# Varying a nanobody against a PemK/MazF family toxin

The target, a bacterial toxin from a type II toxin-antitoxin system: MRGDIWTVAGGVFASKPRPALVIQDDRFDANDSLTVLPLTSTLVDIPLLRIPVQPSELSGLVRESHIMIDKLTTVRRASVQTRVGRLAPVQMVEVERALLVFLGIA

The starting nanobody: EVQVVESGGGLVQPGGSLRLSCAASGFTFSSDSTVIAWYRQAPGNQHERVAIIYPKGKIFYRDSVKGRFTISRDNAKNTGYLQMNSLKSEDTAVYYCATTDVSDRDDNPFDFYWGQGTQVTVSS

Backbone model:
């Protein structure tokens, strides 16, 4: 679901699955890949490209994190594993604004 | 090498109690940096978080277990616990302990080490 944070498999290497924010509209749920923004606990202050998320009951994260606006990617739905949590609606608006700016739409 | 081993699962009647243990090795529990969580998975369902204890003791529970389950930690024994009271059939699942130490630098904000799981079955 859009706004959820899920882990995505790290591939064939024995690395831990990594959290990613679902940004794909639910109207496109039918049968395909899923477009996501990865999260990182490597905190670098890059205005507009890094949106902070704190560990909380809602987010489910264990470390302070940034959503990486410039690292959007598409993954197979089969690679999505564990629901971590979700983003608060006000933060989801912030992510959406940052995406529009990054993509040159706004 | 970090290892996480759960124990204490079993068969119990509705209304009964179980206490799960999560023994960790490869790092030392600290109230300042250790996160312990319990997840569960029933057949055909996704993993769901049951309880979590953050550094400095902040605790959250899934709504469906709140008031019935208690998460705790004994740092001297390097062991986490989940006390499960008033068990219901819907609590039947494999229970997994997940733990990590957030004092190290890691770029993964969900960097748990997982046990292999312990079965809990609630059935008449």
């Amino acid at each position: 679901m859009r706004g959820d944070i899920w882990t995505v498999a790290g591939g064939v290497f024995a690395s831990k699955p990594r959290p990613a924010l679902v940004i794909q509209d639910d109207r496109f749920d039918a049968n395909d890949s899923l477009t996501v923004l990865p999260l990182t606990s490597t905190l670098v202050d890059i205005p507009l490209l890094r949106i902070p998320v704190q560990p909380s009951e809602l987010s489910g994260l264990v470390r302070e994190s940034h959503i990486m606006i410039d690292k959007l990617t598409t993954v197979r739905r089969a690679s999505v594993q564990t629901r971590v949590g979700r983003l608060a609606p006000v933060q989801m608006v912030e992510v959406e604004r940052a995406l529009l700016v990054f993509l040159g739409i706004a | 090498e970090v290892q996480v081993v759960e124990s204490g699962g079993g068969l119990v009647q509705p209304g009964g109690s179980l206490r799960l243990s999560c023994a960790a090795s490869g790092f030392t529990f600290s109230s300042d940096s250790t996160v312990i969580a319990w997840y569960r998975q029933a057949p055909g369902n996704q993993h769901e978080r049951v309880a979590i204890i953050y550094p400095k003791g902040k605790i959250f529970y899934r709504d469906s277990v709140k008031g019935r389950f208690t998460i705790s930690r004994d740092n001297a024994k390097n062991t986490g616990y989940l006390q499960m009271n008033s068990l219901k059939s819907e609590d039947t699942a494999v229970y997994y302990c997940a733990t990590t130490d957030v004092s190290d630098r890691d770029d993964n904000p969900f960097d748990f080490y997982w046990g292999q799981g312990t079965q809990v079955t609630v059935s008449s």

The site spans target strand residues T7, R18, P19, L39, T40 and V84, and target loops around K16, S41 and E57 to R63. The nanobody reaches it mainly through CDR3. Numbering runs sequentially along each chain, and residues belong to the binder unless marked as the target's.

All structures and binding outcomes here are computed predictions, not measurements. Each variant is built on and compared with the incumbent, the best design so far.

## CDR3 and the CDR2 flank

Y54R, T100N and N108H together bring predicted affinity down. In the incumbent, Y54 in CDR2 hydrogen-bonds to the backbone of target L61. In CDR3, T100 grazes target V62 and R63, while N108 bonds to the backbone of target P17 and rests against target R18. Histidine may not reproduce that amide's geometry, but the variant has no reliable pose, and no substitution can be singled out.

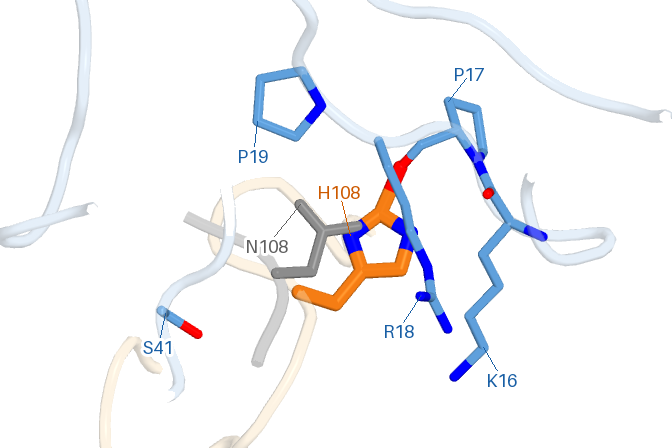
N108H near target P17 and R18, with the old side chain gray, the new one orange and target residues blue. Each close-up shows one of several predicted models, with close polar atoms joined by dashes; the discussion ignores those that don't recur across predictions.

For V102T, D107E and F110Y, predicted binding is lower. V102 and F110 lie against target V62 and V84 respectively, and D107 forms a salt bridge with target R18. Adding hydroxyls at nonpolar contacts or lengthening the acid could each hurt, though the modelled complex is too uncertain to tell.

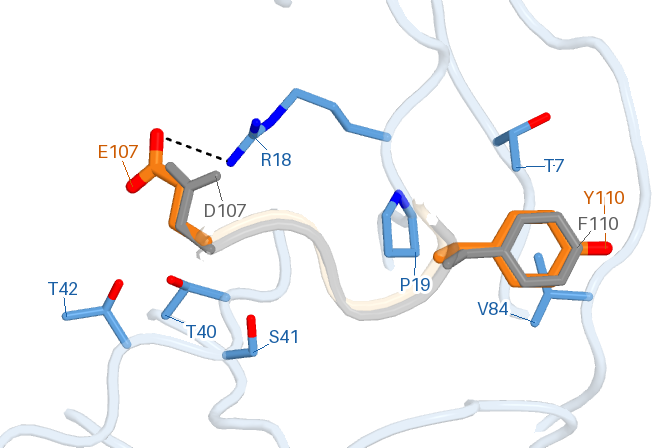
D107E and F110Y with target T7, R18, P19 and V84.

## Around target S41 and R63

Introducing F60L, D104T and D106T greatly increases predicted affinity, and this becomes the incumbent. L60 in CDR2 still touches target E57. Position 104 gives up its backbone hydrogen bond to target R63, while T106 keeps its bond to target S41 and adds packing against that arginine. T100 gains a bond to target R63 and D111 a salt bridge to target K16, although R49, Y54 and V102 lose hydrogen bonds. Thinning out a crowded run of acids may help the loop settle.

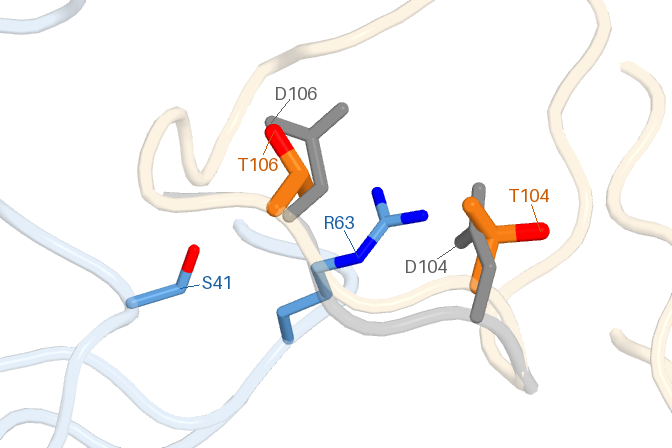
D106T and D104T beside target S41 and R63.

Against this target, D111T makes for a far worse predicted binder. Threonine cannot replace the salt bridge from CDR3 to target K16, and no dependable pose emerges. Since the substitution stands alone, it suggests that the acid matters here.

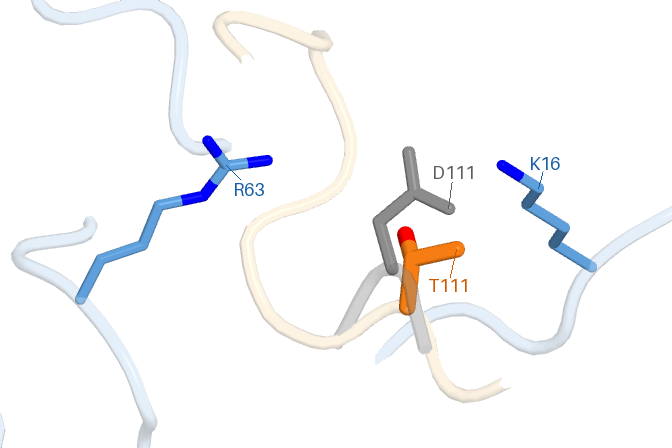
D111T with target K16 and R63.

Checked in silico, L60F, R105P and T106D look like an upgrade and are carried forward. Positions 60 and 106 revert, and P105 brushes target R63 where arginine had no stable contact. R49 and Y54 regain their bonds to the target backbone, while the new T100 bond and the D111 bridge to target K16 go. Proline may stiffen CDR3 usefully, but its effect is not isolated.

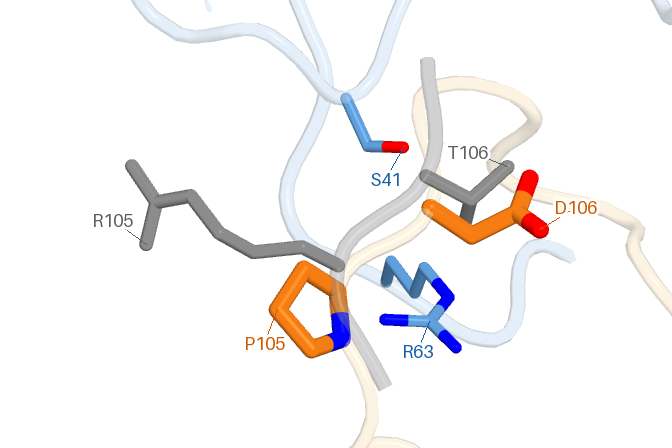
T106D and R105P beside target S41 and R63.

## CDR3 across the target's strands

The predicted call on D106N, D107S and P109E is sharply reduced binding. D106 bonds through its backbone to target S41, D107 pairs with target R18, and P109 nestles among target P19, L39 and L61. The variant cannot be placed reliably, plausibly because it removes the salt bridge and pushes a charge into a largely nonpolar hollow.

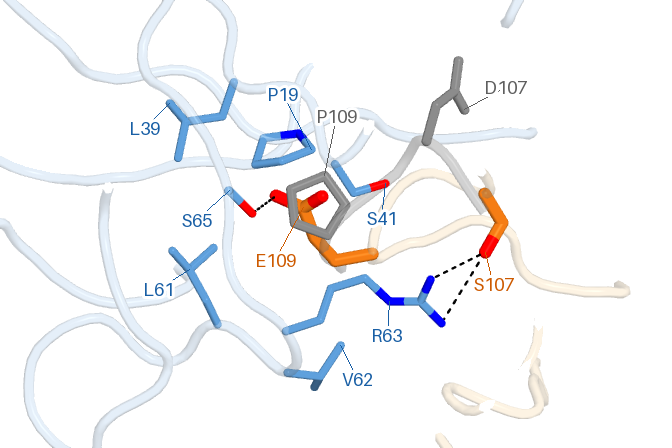
P109E and D107S with target P19, L39, S41 and L61.

With D106S, F110N and F112L, predicted affinity goes down. S106 and L112 keep their predecessors' contacts. N110 leaves target T7 and V84 and instead bonds to the backbone of target G60 and V62, which may be poor compensation for an aromatic ring.

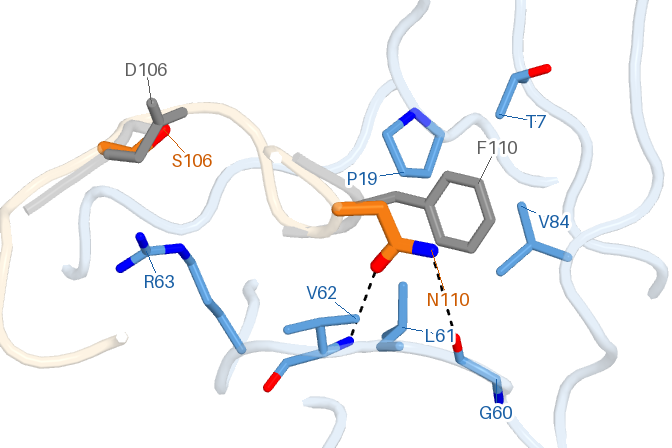
F110N and D106S with target T7, G60, V62 and V84.

For F112L alone, predicted binding is about steady, so the incumbent keeps F112. Leucine still covers target V62 and preserves the backbone bond to target K16. Either hydrophobe seems adequate, which points to the other substitutions in the previous variant.

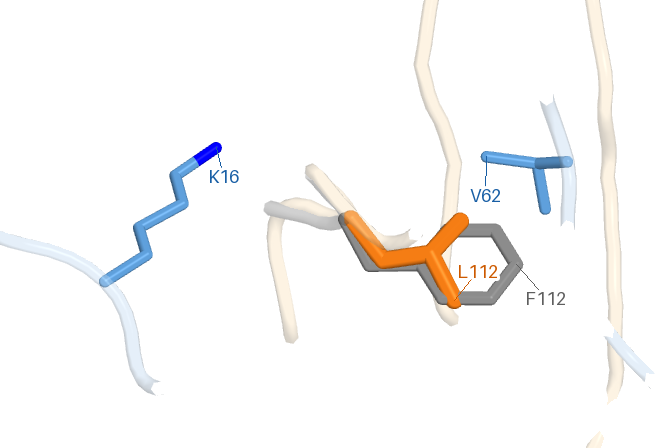
F112L with target K16 and V62.

Introducing D107I, D111Y and F112L greatly decreases predicted affinity. The incumbent's D107 and D111 pair with target R18 and R63 respectively, and the variant has no trustworthy pose. With F112L tolerated alone, replacing the acids is the likely cause.

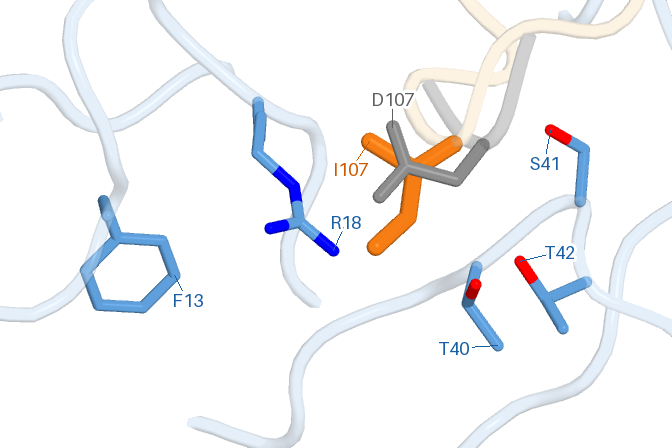
D107I with target R18, T40 and S41.

P105E, D106S and P109A make for a far worse binder in the prediction. E105 has no lasting contact, and S106 trades the bond to target S41 for packing against target R63. A109 retains its backbone bond to target V62 but no longer reaches target P19, L39, T40, S41 or S65, probably leaving the hollow underfilled.

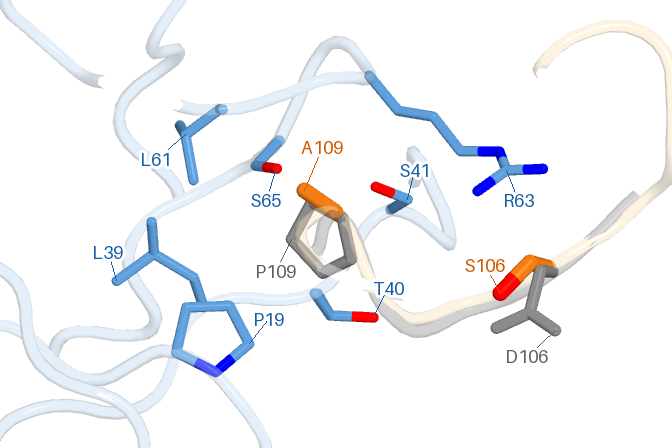
P109A and D106S with target P19, L39, S41 and R63.

## The CDR2 loop

Checked computationally, G57D looks like an upgrade and joins the incumbent. Neither glycine nor aspartate makes steady contact with the target here, so the contacts do not explain the gain.

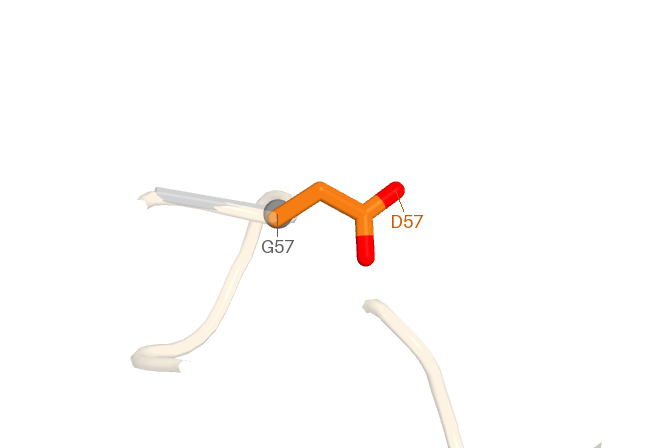
G57D, with no target residue close enough to draw.

## The surface around target P19 and V62

For T100L, F110Y and F112L, the predicted call is much weaker binding. L100 only skims target V62, where threonine packed, and Y110 loses the contact that F110 now has with target T82. L112 keeps its contacts, but Y54 lets go of target S56 and D101 loses its bond to target R63, suggesting a wider shift in fit.

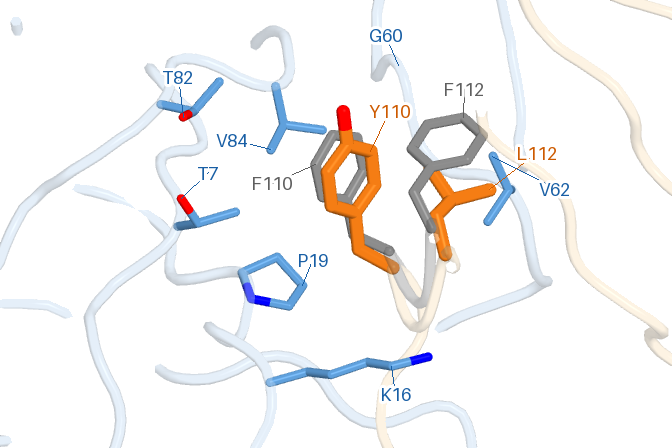
F110Y and F112L with target P19, V62, T82 and V84.

F110Y by itself sends predicted affinity down. The ring still meets target T7, P19 and V84 but loses target T82, so the added hydroxyl seems to fit this patch poorly. The drop is smaller than the previous one, implying that T100L, perhaps together with F112L, adds damage there.

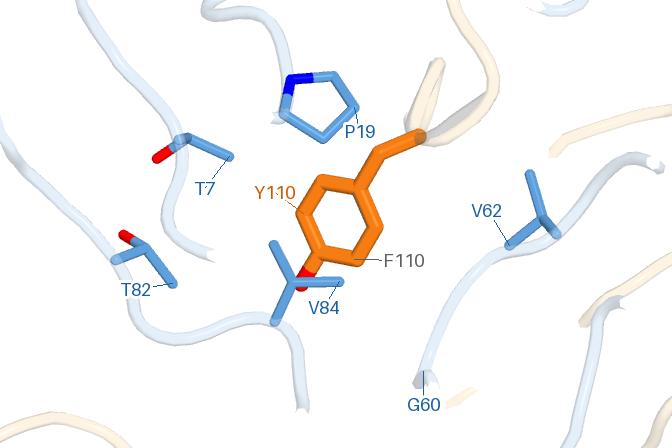
F110Y with target T7, P19, T82 and V84.

## CDR3 between target R18 and R63

For T104L, D106P and N108F, predicted binding is far lower. In the incumbent, the backbones of T104 and D106 bond to target R63 and S41 respectively, and N108 bonds to the backbone of target K16 and P17. Proline restricts the backbone and phenylalanine lacks the amide, so either could disrupt this network, but there is no reliable pose to check.

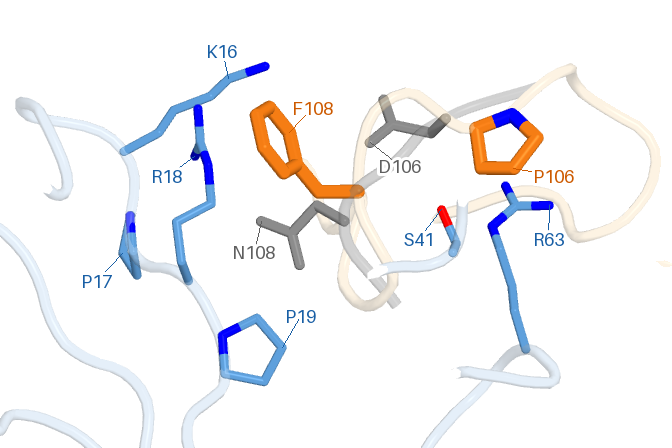
N108F and D106P with target K16, P17, R18 and S41.

Introducing D106Y strongly decreases predicted affinity. The backbone bond to target S41 survives, while V102 loses its bond to target R63. A bulky ring may disturb the loop, though the contacts hardly account for so large a fall.

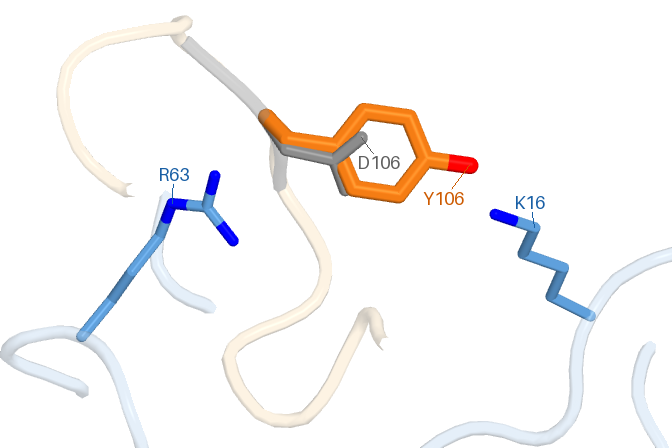
D106Y with target K16 and R63.

Against the target, T100F, V102D and T104D make for a much poorer predicted binder. T100 and V102 normally sit against target V62, and the T104 backbone bonds to target R63. The variant's placement is uncertain, but extra bulk and a charge beside that nonpolar valine are plausible problems.

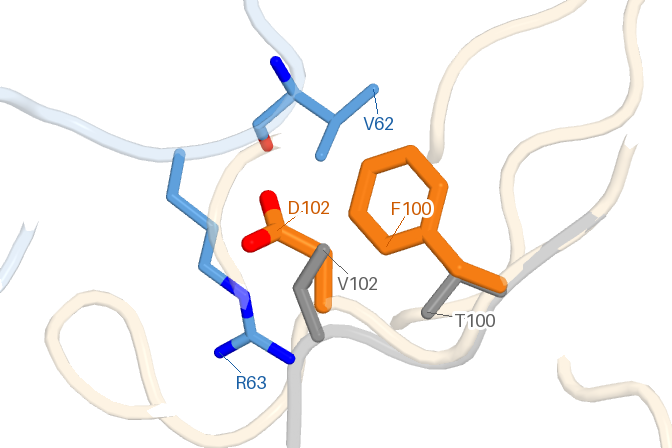
V102D and T100F laid onto the incumbent's pose, with target V62 and R63.

Checked in silico, Y61A, D107Q and Y113F look like a major downgrade. Position 61 in CDR2 still only grazes target E57, and F113 in CDR3 still leans on target K16. Q107 keeps the backbone hydrogen bonds but cannot form the salt bridge to target R18, making lost charge the leading suspect.

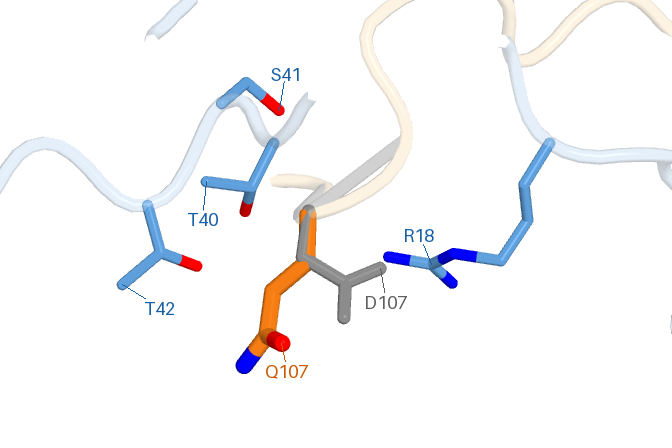
D107Q with target R18, T40 and S41.

## The whole interface

The best design carries G57D, D104T and R105P, and is predicted to bind far better than the start: EVQVVESGGGLVQPGGSLRLSCAASGFTFSSDSTVIAWYRQAPGNQHERVAIIYPKDKIFYRDSVKGRFTISRDNAKNTGYLQMNSLKSEDTAVYYCATTDVSTPDDNPFDFYWGQGTQVTVSS

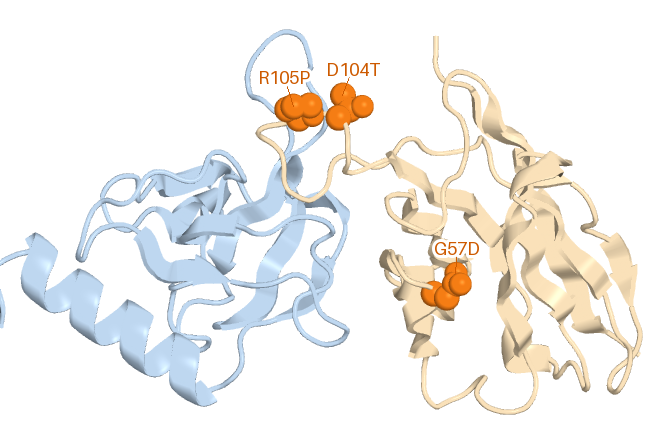
The final complex, with the target pale blue, the binder pale orange and side chains that differ from the start as orange spheres.

The predictions favor an interface carried by CDR3 positions 107 to 111. They point to aspartates at 107 and 111 facing the target's basic R18, K16 and R63, an asparagine at 108 bonding to the target backbone, proline filling the hollow at 109, and phenylalanine at 110. Single substitutions support the choices at 110 and 111, while the case for 107 to 109 rests on combined changes.

Around that core, the predictions favor compact, uncharged T100 and V102 against target V62, the T104 and P105 pairing, and D57 in CDR2. Position 112 accepts phenylalanine or leucine. They argue against removing the salt-bridging acids, shrinking or charging 109, adding polarity at 110, and placing a large ring at 106.